Side-chain recognition between a minibinder and a Neptunomonas DUF211 protein

The target was a DUF211 domain-containing protein from Neptunomonas: MIAVKKVVLDVLKPHHPNALEFCLALSAAIENSTVKVNVIAVDEKTESLEVFVKAEIIDFDLIQGVINQMGGALHSIDAVVVRNEPDA

The starting design was a minibinder of 92 residues: SKEAEEVKEIVKKILKAIVESIEKGEFKVKVTVKEGGKEVTYEANSKKEIKELRRKAFKKLLSVVPPEIVSKVFYDAMKDANKKQLEKLIKQ

Predicted starting complex, target first:
């Protein structure tokens, strides 16, 4: 079966919460996750982020919801890492 | 306010057109709306220009409503399309 192990997301957010707070909140909401946030661009009102989420189980609905709760907008999925695993 | 509701509706139209363009595999958007009594056209003709149009729409709405409202408008407009995109990438 094909399992999703990592996603790379294009996210736009207002300046608050800041990128560190955003990263910590996202990682705290996703069990056993590693989250990396790169700030790509900053303008007078917004920040563009590249967000990497790695987890044993990627729950995409959860990820979208948490981003929304923090005032961010998920613009696109820029990359996906999958693993071909034996059926359980 | 009236201005906030007008901008919200404009942004919803832009996002709907973007979603439809992406679902068709086309990266071309042209939306004409009435804004402040004038006709204004929003246009994008590539993946890059669509990303920039989304950023413009986000900033436009943020100028008139709190961030939580901006995020909800984008989430409601985009969440199903984002999920479909992921599902297409997996099924190959």
């Amino acid at each position: 079966m094909i399992a999703v192990k990592k996603v790379v997301l294009d996210v736009l957010k207002p300046h608050h919460p800041n990128a560190l707070e955003f990263c910590l909140a996202l990682s705290a909401a996703i069990e056993n996750s590693t989250v990396k946030v790169n700030v790509i661009a900053v303008d007078e009102k917004t920040e563009s982020l590249e967000v990497f989420v790695k987890a044993e189980i990627i729950d995409f609905d959860l990820i979208q919801g948490v981003i929304n709760q923090m005032g961010g907008a998920l613009h696109s999925i820029d990359a996906v890492v999958v693993r071909n695993e034996p059926d359980a | 306010s009236k201005e906030a509701e007008e901008v919200k509706e404009i942004v919803k139209k832009i996002l709907k057109a973007i979603v439809e363009s992406i679902e068709k595999g086309e990266f071309k958007v042209k939306v004409t709306v009435k804004e402040g009594g004038k006709e204004v056209t929003y246009e994008a003709n590539s993946k890059k220009e669509i990303k920039e149009l989304r950023r413009k729409a986000f900033k436009k709405l943020l100028s008139v409503v709190p961030p939580e409202i901006v995020s909800k408008v984008f989430y409601d407009a985009m969440k199903d399309a984002n999920k479909k995109q992921l599902e297409k990438l997996i099924k190959q």

The site had two adjoining parts. The binder's second helix lay across target Leu12, Pro14, Ala73 and His75, a patch bordered by the charges of Asp10, Asp43 and Lys45. Its third helix ran past target helix residues Asn68 and Gln64 to a hydrophobic surface formed by Phe60, Ile77, Val80 and Val4.

None of these binders was made or assayed; all structures and binding effects are predictions. Each variant was built on the best design so far, the incumbent, and compared with it.

The first variant carried Tyr75→Ser in the third helix, where the tyrosine had rested against target Gln64, Gly65 and Asn68. The modeled complex suggested looser binding. Serine made a hydrogen bond to Asn68, which apparently could not compensate for losing the ring's packing and hydrogen bonds from binder Ser71 and Asn82.

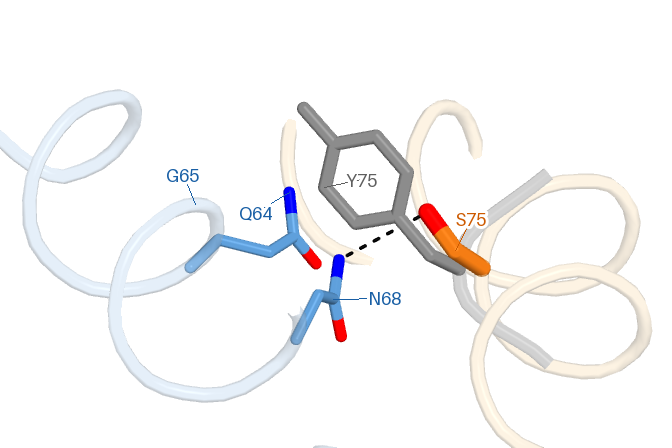
Tyr75→Ser, with the old side chain in gray, the new one in orange, and target Gln64, Gly65 and Asn68 in blue. In every panel, a dashed line is a polar contact in that particular model; some don't hold up in repeat predictions, and the text doesn't count them.

Lys51→Gln + Leu89→Phe replaced a lysine paired with target Asp10 and Asp78 and a leucine touching target Val80. The predicted grip was about as tight as before, and the incumbent stayed. Glutamine gave up the salt bridges while phenylalanine added contact with target Ile77, so a loss and a gain may have canceled.

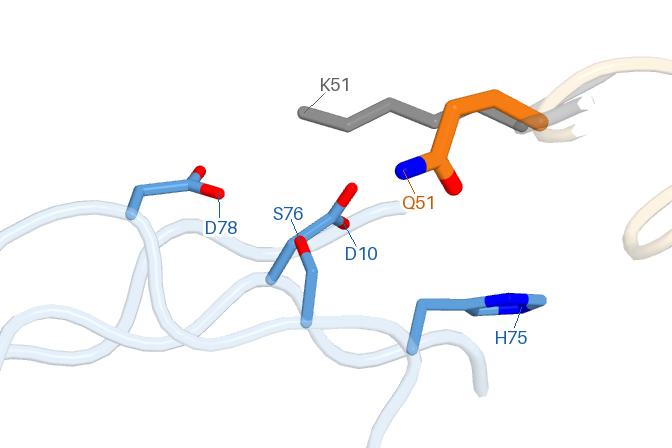
Lys51→Gln beside target Asp10, His75, Ser76 and Asp78.

Ser63→Asp + Tyr75→His changed a serine that grazed target Lys45 and the tyrosine lying on the target helix. The variant was predicted to perform on par with the incumbent and was not kept. Aspartate formed a salt bridge with Lys45, and histidine still covered target Gln64 and Asn68, suggesting that another flat ring could serve there.

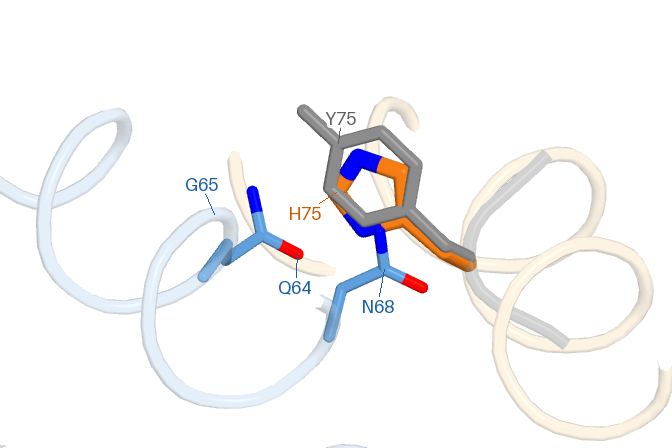
Tyr75→His beside target Gln64, Gly65 and Asn68.

Ser71→Leu removed a small residue hydrogen-bonded to target Asn68 and the backbone of Gly72. Computed binding deteriorated sharply. No reliable arrangement of the complex emerged; leucine lacks a hydroxyl and was probably too bulky for so close an approach to the target backbone.

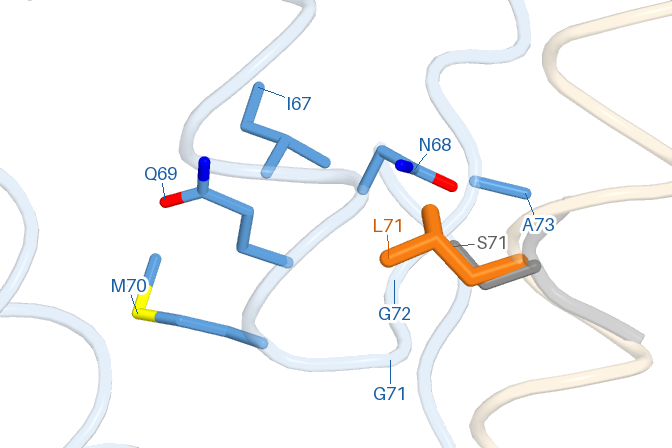
Ser71→Leu, overlaid on the incumbent's pose, near target Asn68, Gly71 and Gly72.

Arg54→Glu + Arg55→Val replaced neighboring arginines in the second helix, the first bonded to the backbone of target His75, the second touching target Leu12 and bonded to Ser48. The model suggested much tighter binding, and this variant became the incumbent. Glutamate hydrogen-bonded to His75, and valine kept the Leu12 contact. Less crowding of positive charge on the helix may have helped, but neither substitution was tested alone.

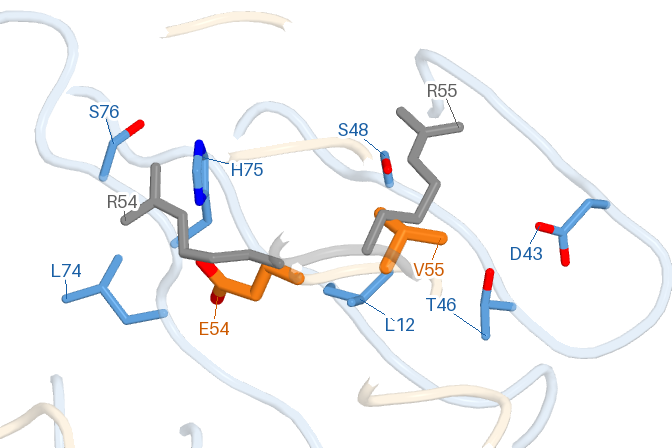
Arg54→Glu + Arg55→Val beside target Leu12, Ser48 and His75.

Glu54→Asp + Phe58→Asn shortened that glutamate and removed a ring seated among target Leu12, Lys13, Pro14, Thr46 and Ala73. The predicted grip was far looser, and the binder could not be placed with confidence. A small polar amide probably covered this largely nonpolar patch poorly, and aspartate may also have fallen short of target His75.

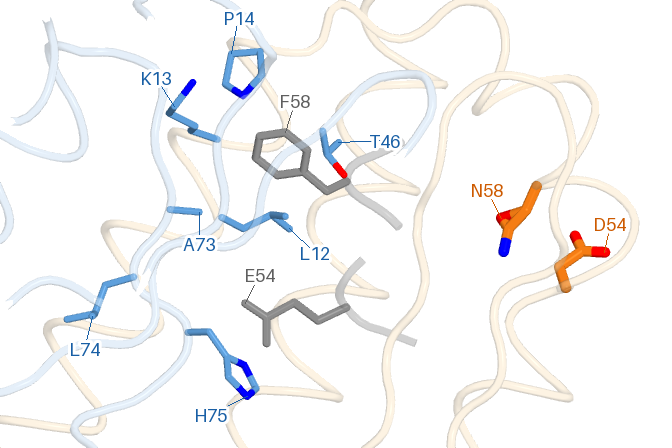
Glu54→Asp + Phe58→Asn, overlaid on the incumbent's pose, near target Leu12, Pro14, Ala73 and His75.

Ser71→Lys + Leu89→Phe altered the serine bonded to target Asn68 and Gly72 and the leucine on target Val80. In the prediction, it performed far worse than the incumbent. Lysine reached the backbone of target Gln69 but lost the bond to Gly72, while phenylalanine merely kept the Val80 contact. The result was again consistent with a need for serine's compact hydrogen bonding.

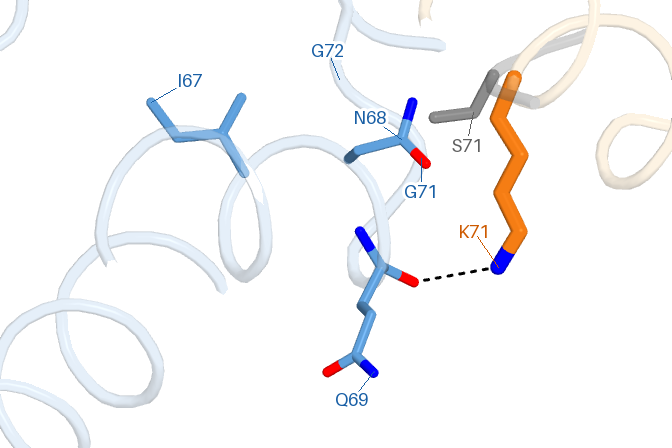
Ser71→Lys beside target Asn68, Gln69, Gly71 and Gly72.

Phe58→Leu + Lys59→Ser changed the ring on the target's Leu12 patch and a lysine paired with target Asp43 and Glu44. Predicted binding fell steeply. Leucine touched only target Leu12 and Thr46, and serine made no salt bridge. Both reduced nonpolar coverage and lost charge pairing could have contributed.

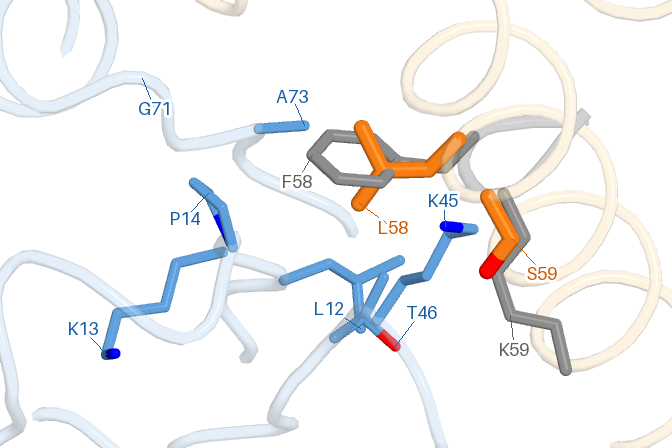
Phe58→Leu + Lys59→Ser beside target Leu12, Pro14, Lys45 and Thr46.

Val55→Arg + Lys59→Arg replaced the valine on target Leu12 and the same salt-bridging lysine. The modeled complex indicated tighter binding, and both substitutions were carried forward. Binder Arg55 regained its hydrogen bond to target Ser48, and Arg59 paired with target Asp43. Guanidinium groups seemed to suit this polar rim, hinting that the earlier gain had owed more to position 54 than to valine.

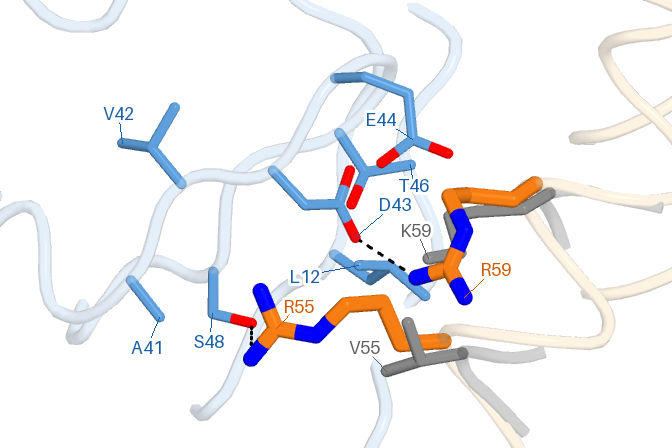
Val55→Arg + Lys59→Arg beside target Leu12, Asp43, Glu44 and Ser48.

Tyr75→Leu + Leu86→Ile altered the ring on target Gln64 and Asn68 and a leucine nestled among target Phe60, Ile77 and Val80. The computed grip was much weaker. Without a dependable model of the complex, the cause remained uncertain: losing the ring or moving a branch nearer the backbone could each have spoiled the fit.

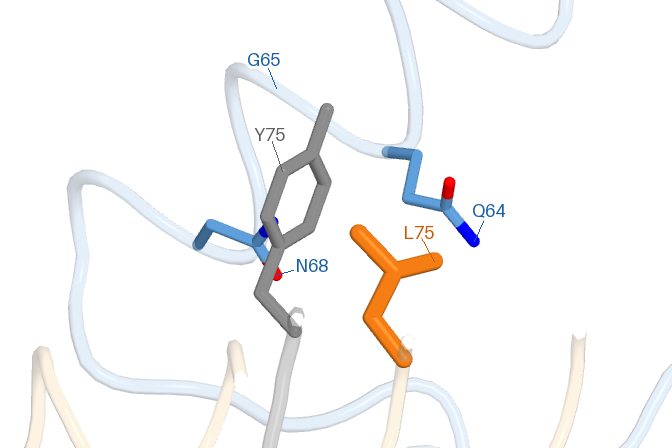
Tyr75→Leu beside target Gln64, Gly65 and Asn68.

Glu54→Tyr exchanged the glutamate whose only partner was target His75. This variant was predicted to outperform the incumbent and took its place. Tyrosine lay against target Leu12, Ala73 and His75 and hydrogen-bonded to the backbone of Leu74. Broader packing with a polar anchor likely explained the gain, despite the loss of hydrogen bonds to target Gln64 elsewhere.

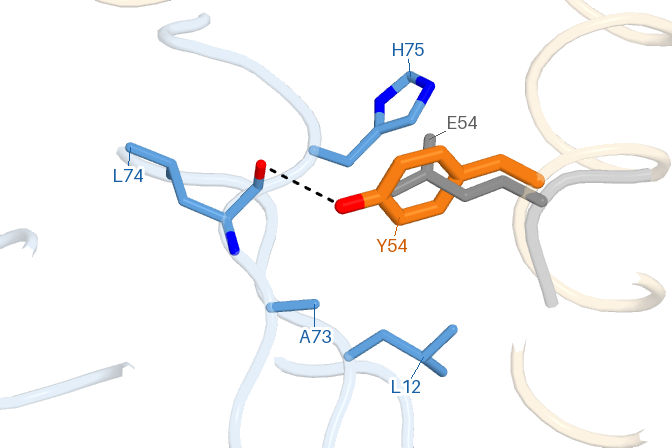
Glu54→Tyr beside target Leu12, Ala73, Leu74 and His75.

Arg59→Val + Tyr75→Gln replaced the arginine paired with target Asp43 and the ring on target Gln64 and Asn68. Modeling pointed to much looser binding. Valine scarcely reached the target, whereas glutamine kept the ring's partners and added a hydrogen bond to Asn68. The missing salt bridge, the missing aromatic face, or both probably accounted for the decline.

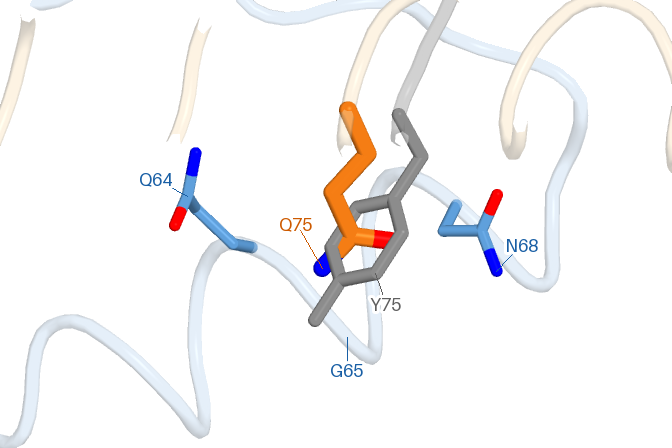
Tyr75→Gln beside target Gln64, Gly65 and Asn68.

Met78→Ile changed a third-helix residue that only brushed target Leu74 and His75. The predicted grip was far looser than before. Isoleucine still brushed Leu74, and binder Gln85 lost its packing against target Ile77, changes too modest to explain the result. Flexible methionine may have supported the binder's own structure.

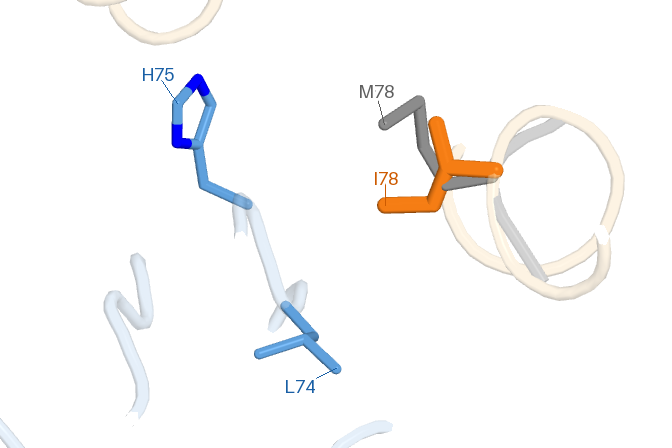
Met78→Ile beside target Leu74 and His75.

Tyr54→Phe + Arg55→Asp altered the tyrosine bonded to target Leu74 and an arginine that now engaged target Asp43 as well as Leu12 and Ser48. The variant's computed performance was far below the incumbent's, with no trustworthy binding geometry. Aspartate would be expected to repel Asp43, though removal of the tyrosine hydroxyl may also have mattered.

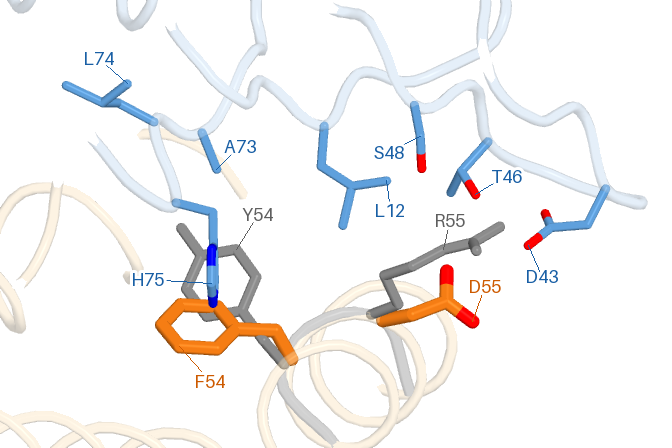
Tyr54→Phe + Arg55→Asp, overlaid on the incumbent's pose, near target Leu12, Asp43, Ser48 and Leu74.

Tyr54→Arg + Tyr75→Arg replaced one ring on target Leu12, Ala73 and His75 and another on target Gln64 and Asn68. Modeled binding deteriorated greatly. The first arginine retained only His75 and the second only Asn68, suggesting that flexible charged chains were poor substitutes for aromatic surfaces.

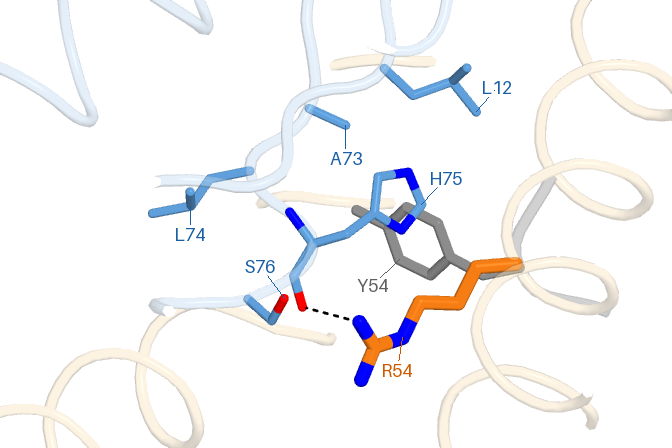
Tyr54→Arg beside target Leu12, Ala73, Leu74 and His75.

Ile90→Asp changed a residue near the binder's C-terminus that rested on target Val4. The model suggested a large loss of affinity. Aspartate only grazed target Ile2, and binder Gln85 and Leu89 no longer packed against target Ile77. A charge on this hydrophobic surface probably unsettled the end of the helix.

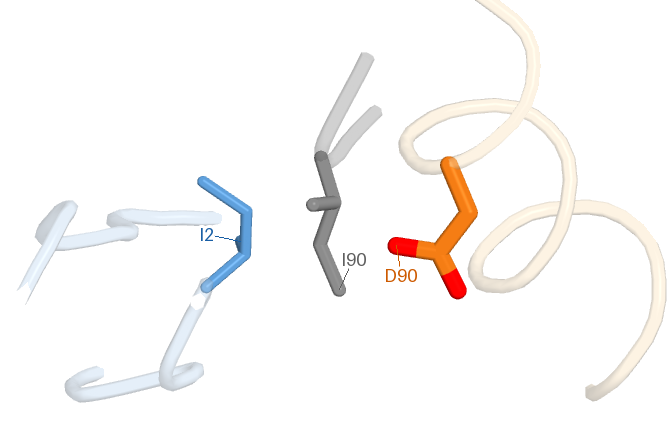
Ile90→Asp near target Ile2, with the incumbent overlaid on the variant's pose.

Lys51→Glu + Tyr75→Leu altered the lysine paired with target Asp10 and the ring on target Gln64 and Asn68. The expected grip was much looser. Glutamate placed a negative charge near Asp10, while leucine kept the ring's partners. Repulsion was a plausible cause, although binder Leu75 had also appeared in an earlier unfavorable pair.

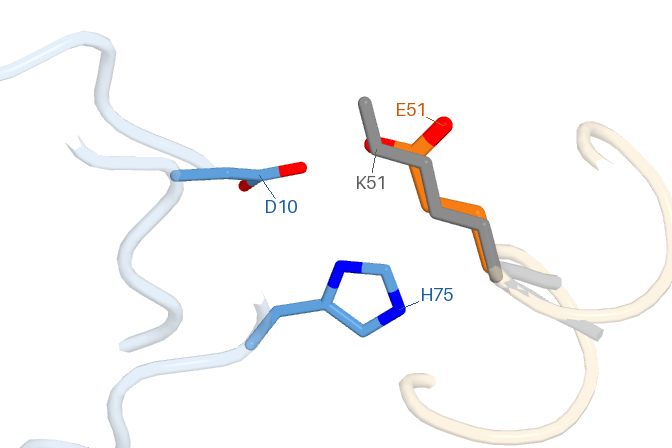
Lys51→Glu beside target Asp10 and His75.

Tyr54→Arg + Leu89→Ile replaced the tyrosine spanning target Leu12, Ala73 and His75 and a leucine now touching target Ile77 and Val80. The variant was predicted to fare far worse than the incumbent. Arginine gained a salt bridge to target Asp10 but left Leu12 and Ala73, and isoleucine reached only Val80. The added charge pairing apparently did not make up for lost packing.

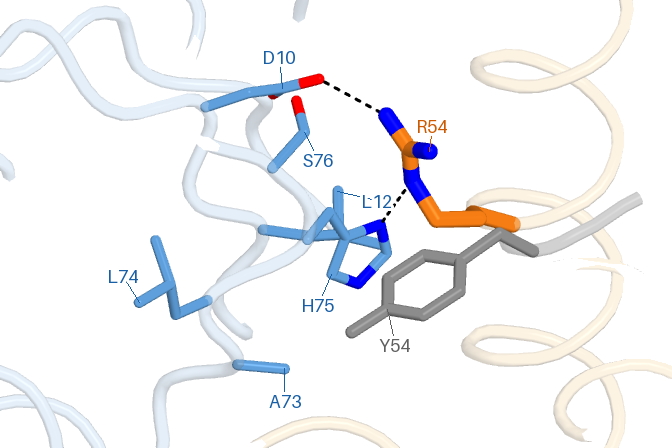
Tyr54→Arg beside target Asp10, Leu12, Ala73 and His75.

Tyr54→Arg + Asn82→Gln changed two residues hydrogen-bonded to the backbone of target Leu74; the asparagine also touched target Phe60. Predicted binding worsened severely, and the complex could not be modeled reliably. Disturbing both backbone anchors may have been responsible, but the two effects could not be separated.

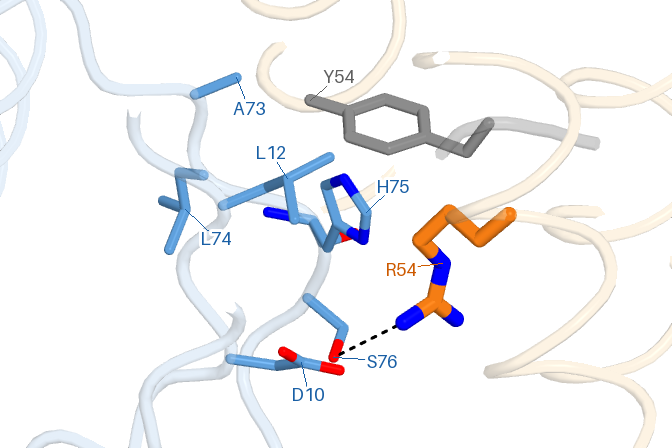
Tyr54→Arg near target Asp10, Leu12, Leu74 and His75.

The best design overall was the incumbent established by Glu54→Tyr: SKEAEEVKEIVKKILKAIVESIEKGEFKVKVTVKEGGKEVTYEANSKKEIKELYRKAFRKLLSVVPPEIVSKVFYDAMKDANKKQLEKLIKQ

It differed from the start only by Arg54→Tyr + Lys59→Arg, position 55 having returned to arginine. Its interface was modeled with confidence, and its predicted binding was far better than that of the starting design.

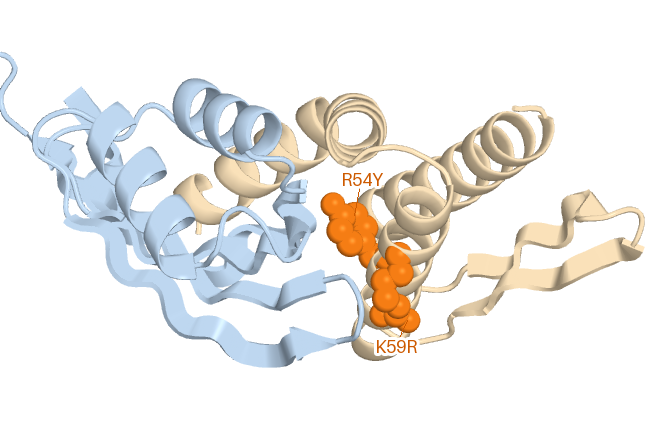
The final complex, with the target in pale blue, the binder in pale orange, and the side chains from Arg54→Tyr + Lys59→Arg as orange spheres.

Taken together, the predictions favored an aromatic center with a positively charged rim on the binder's second helix. Tyr54 and Phe58 covered the target's Leu12 and Ala73 patch, with the tyrosine also bonding to the target backbone. Around them, binder Lys51 met target Asp10, and binder Arg55 and Arg59 met target Asp43. Among these preferences, only that for Tyr54 was isolated by a single substitution.

On the third helix, the predictions favored a small hydrogen-bonding serine at 71, a flat ring at 75, methionine at 78 and a hydrophobic side chain at 90. Paired substitutions gave weaker support for keeping binder Asn82 and Leu86. The changes to avoid were bulk at 71, smaller side chains at 58 and 59, a return to arginine at 54, and negative charge facing either the target's aspartates or its hydrophobic surface near Val4.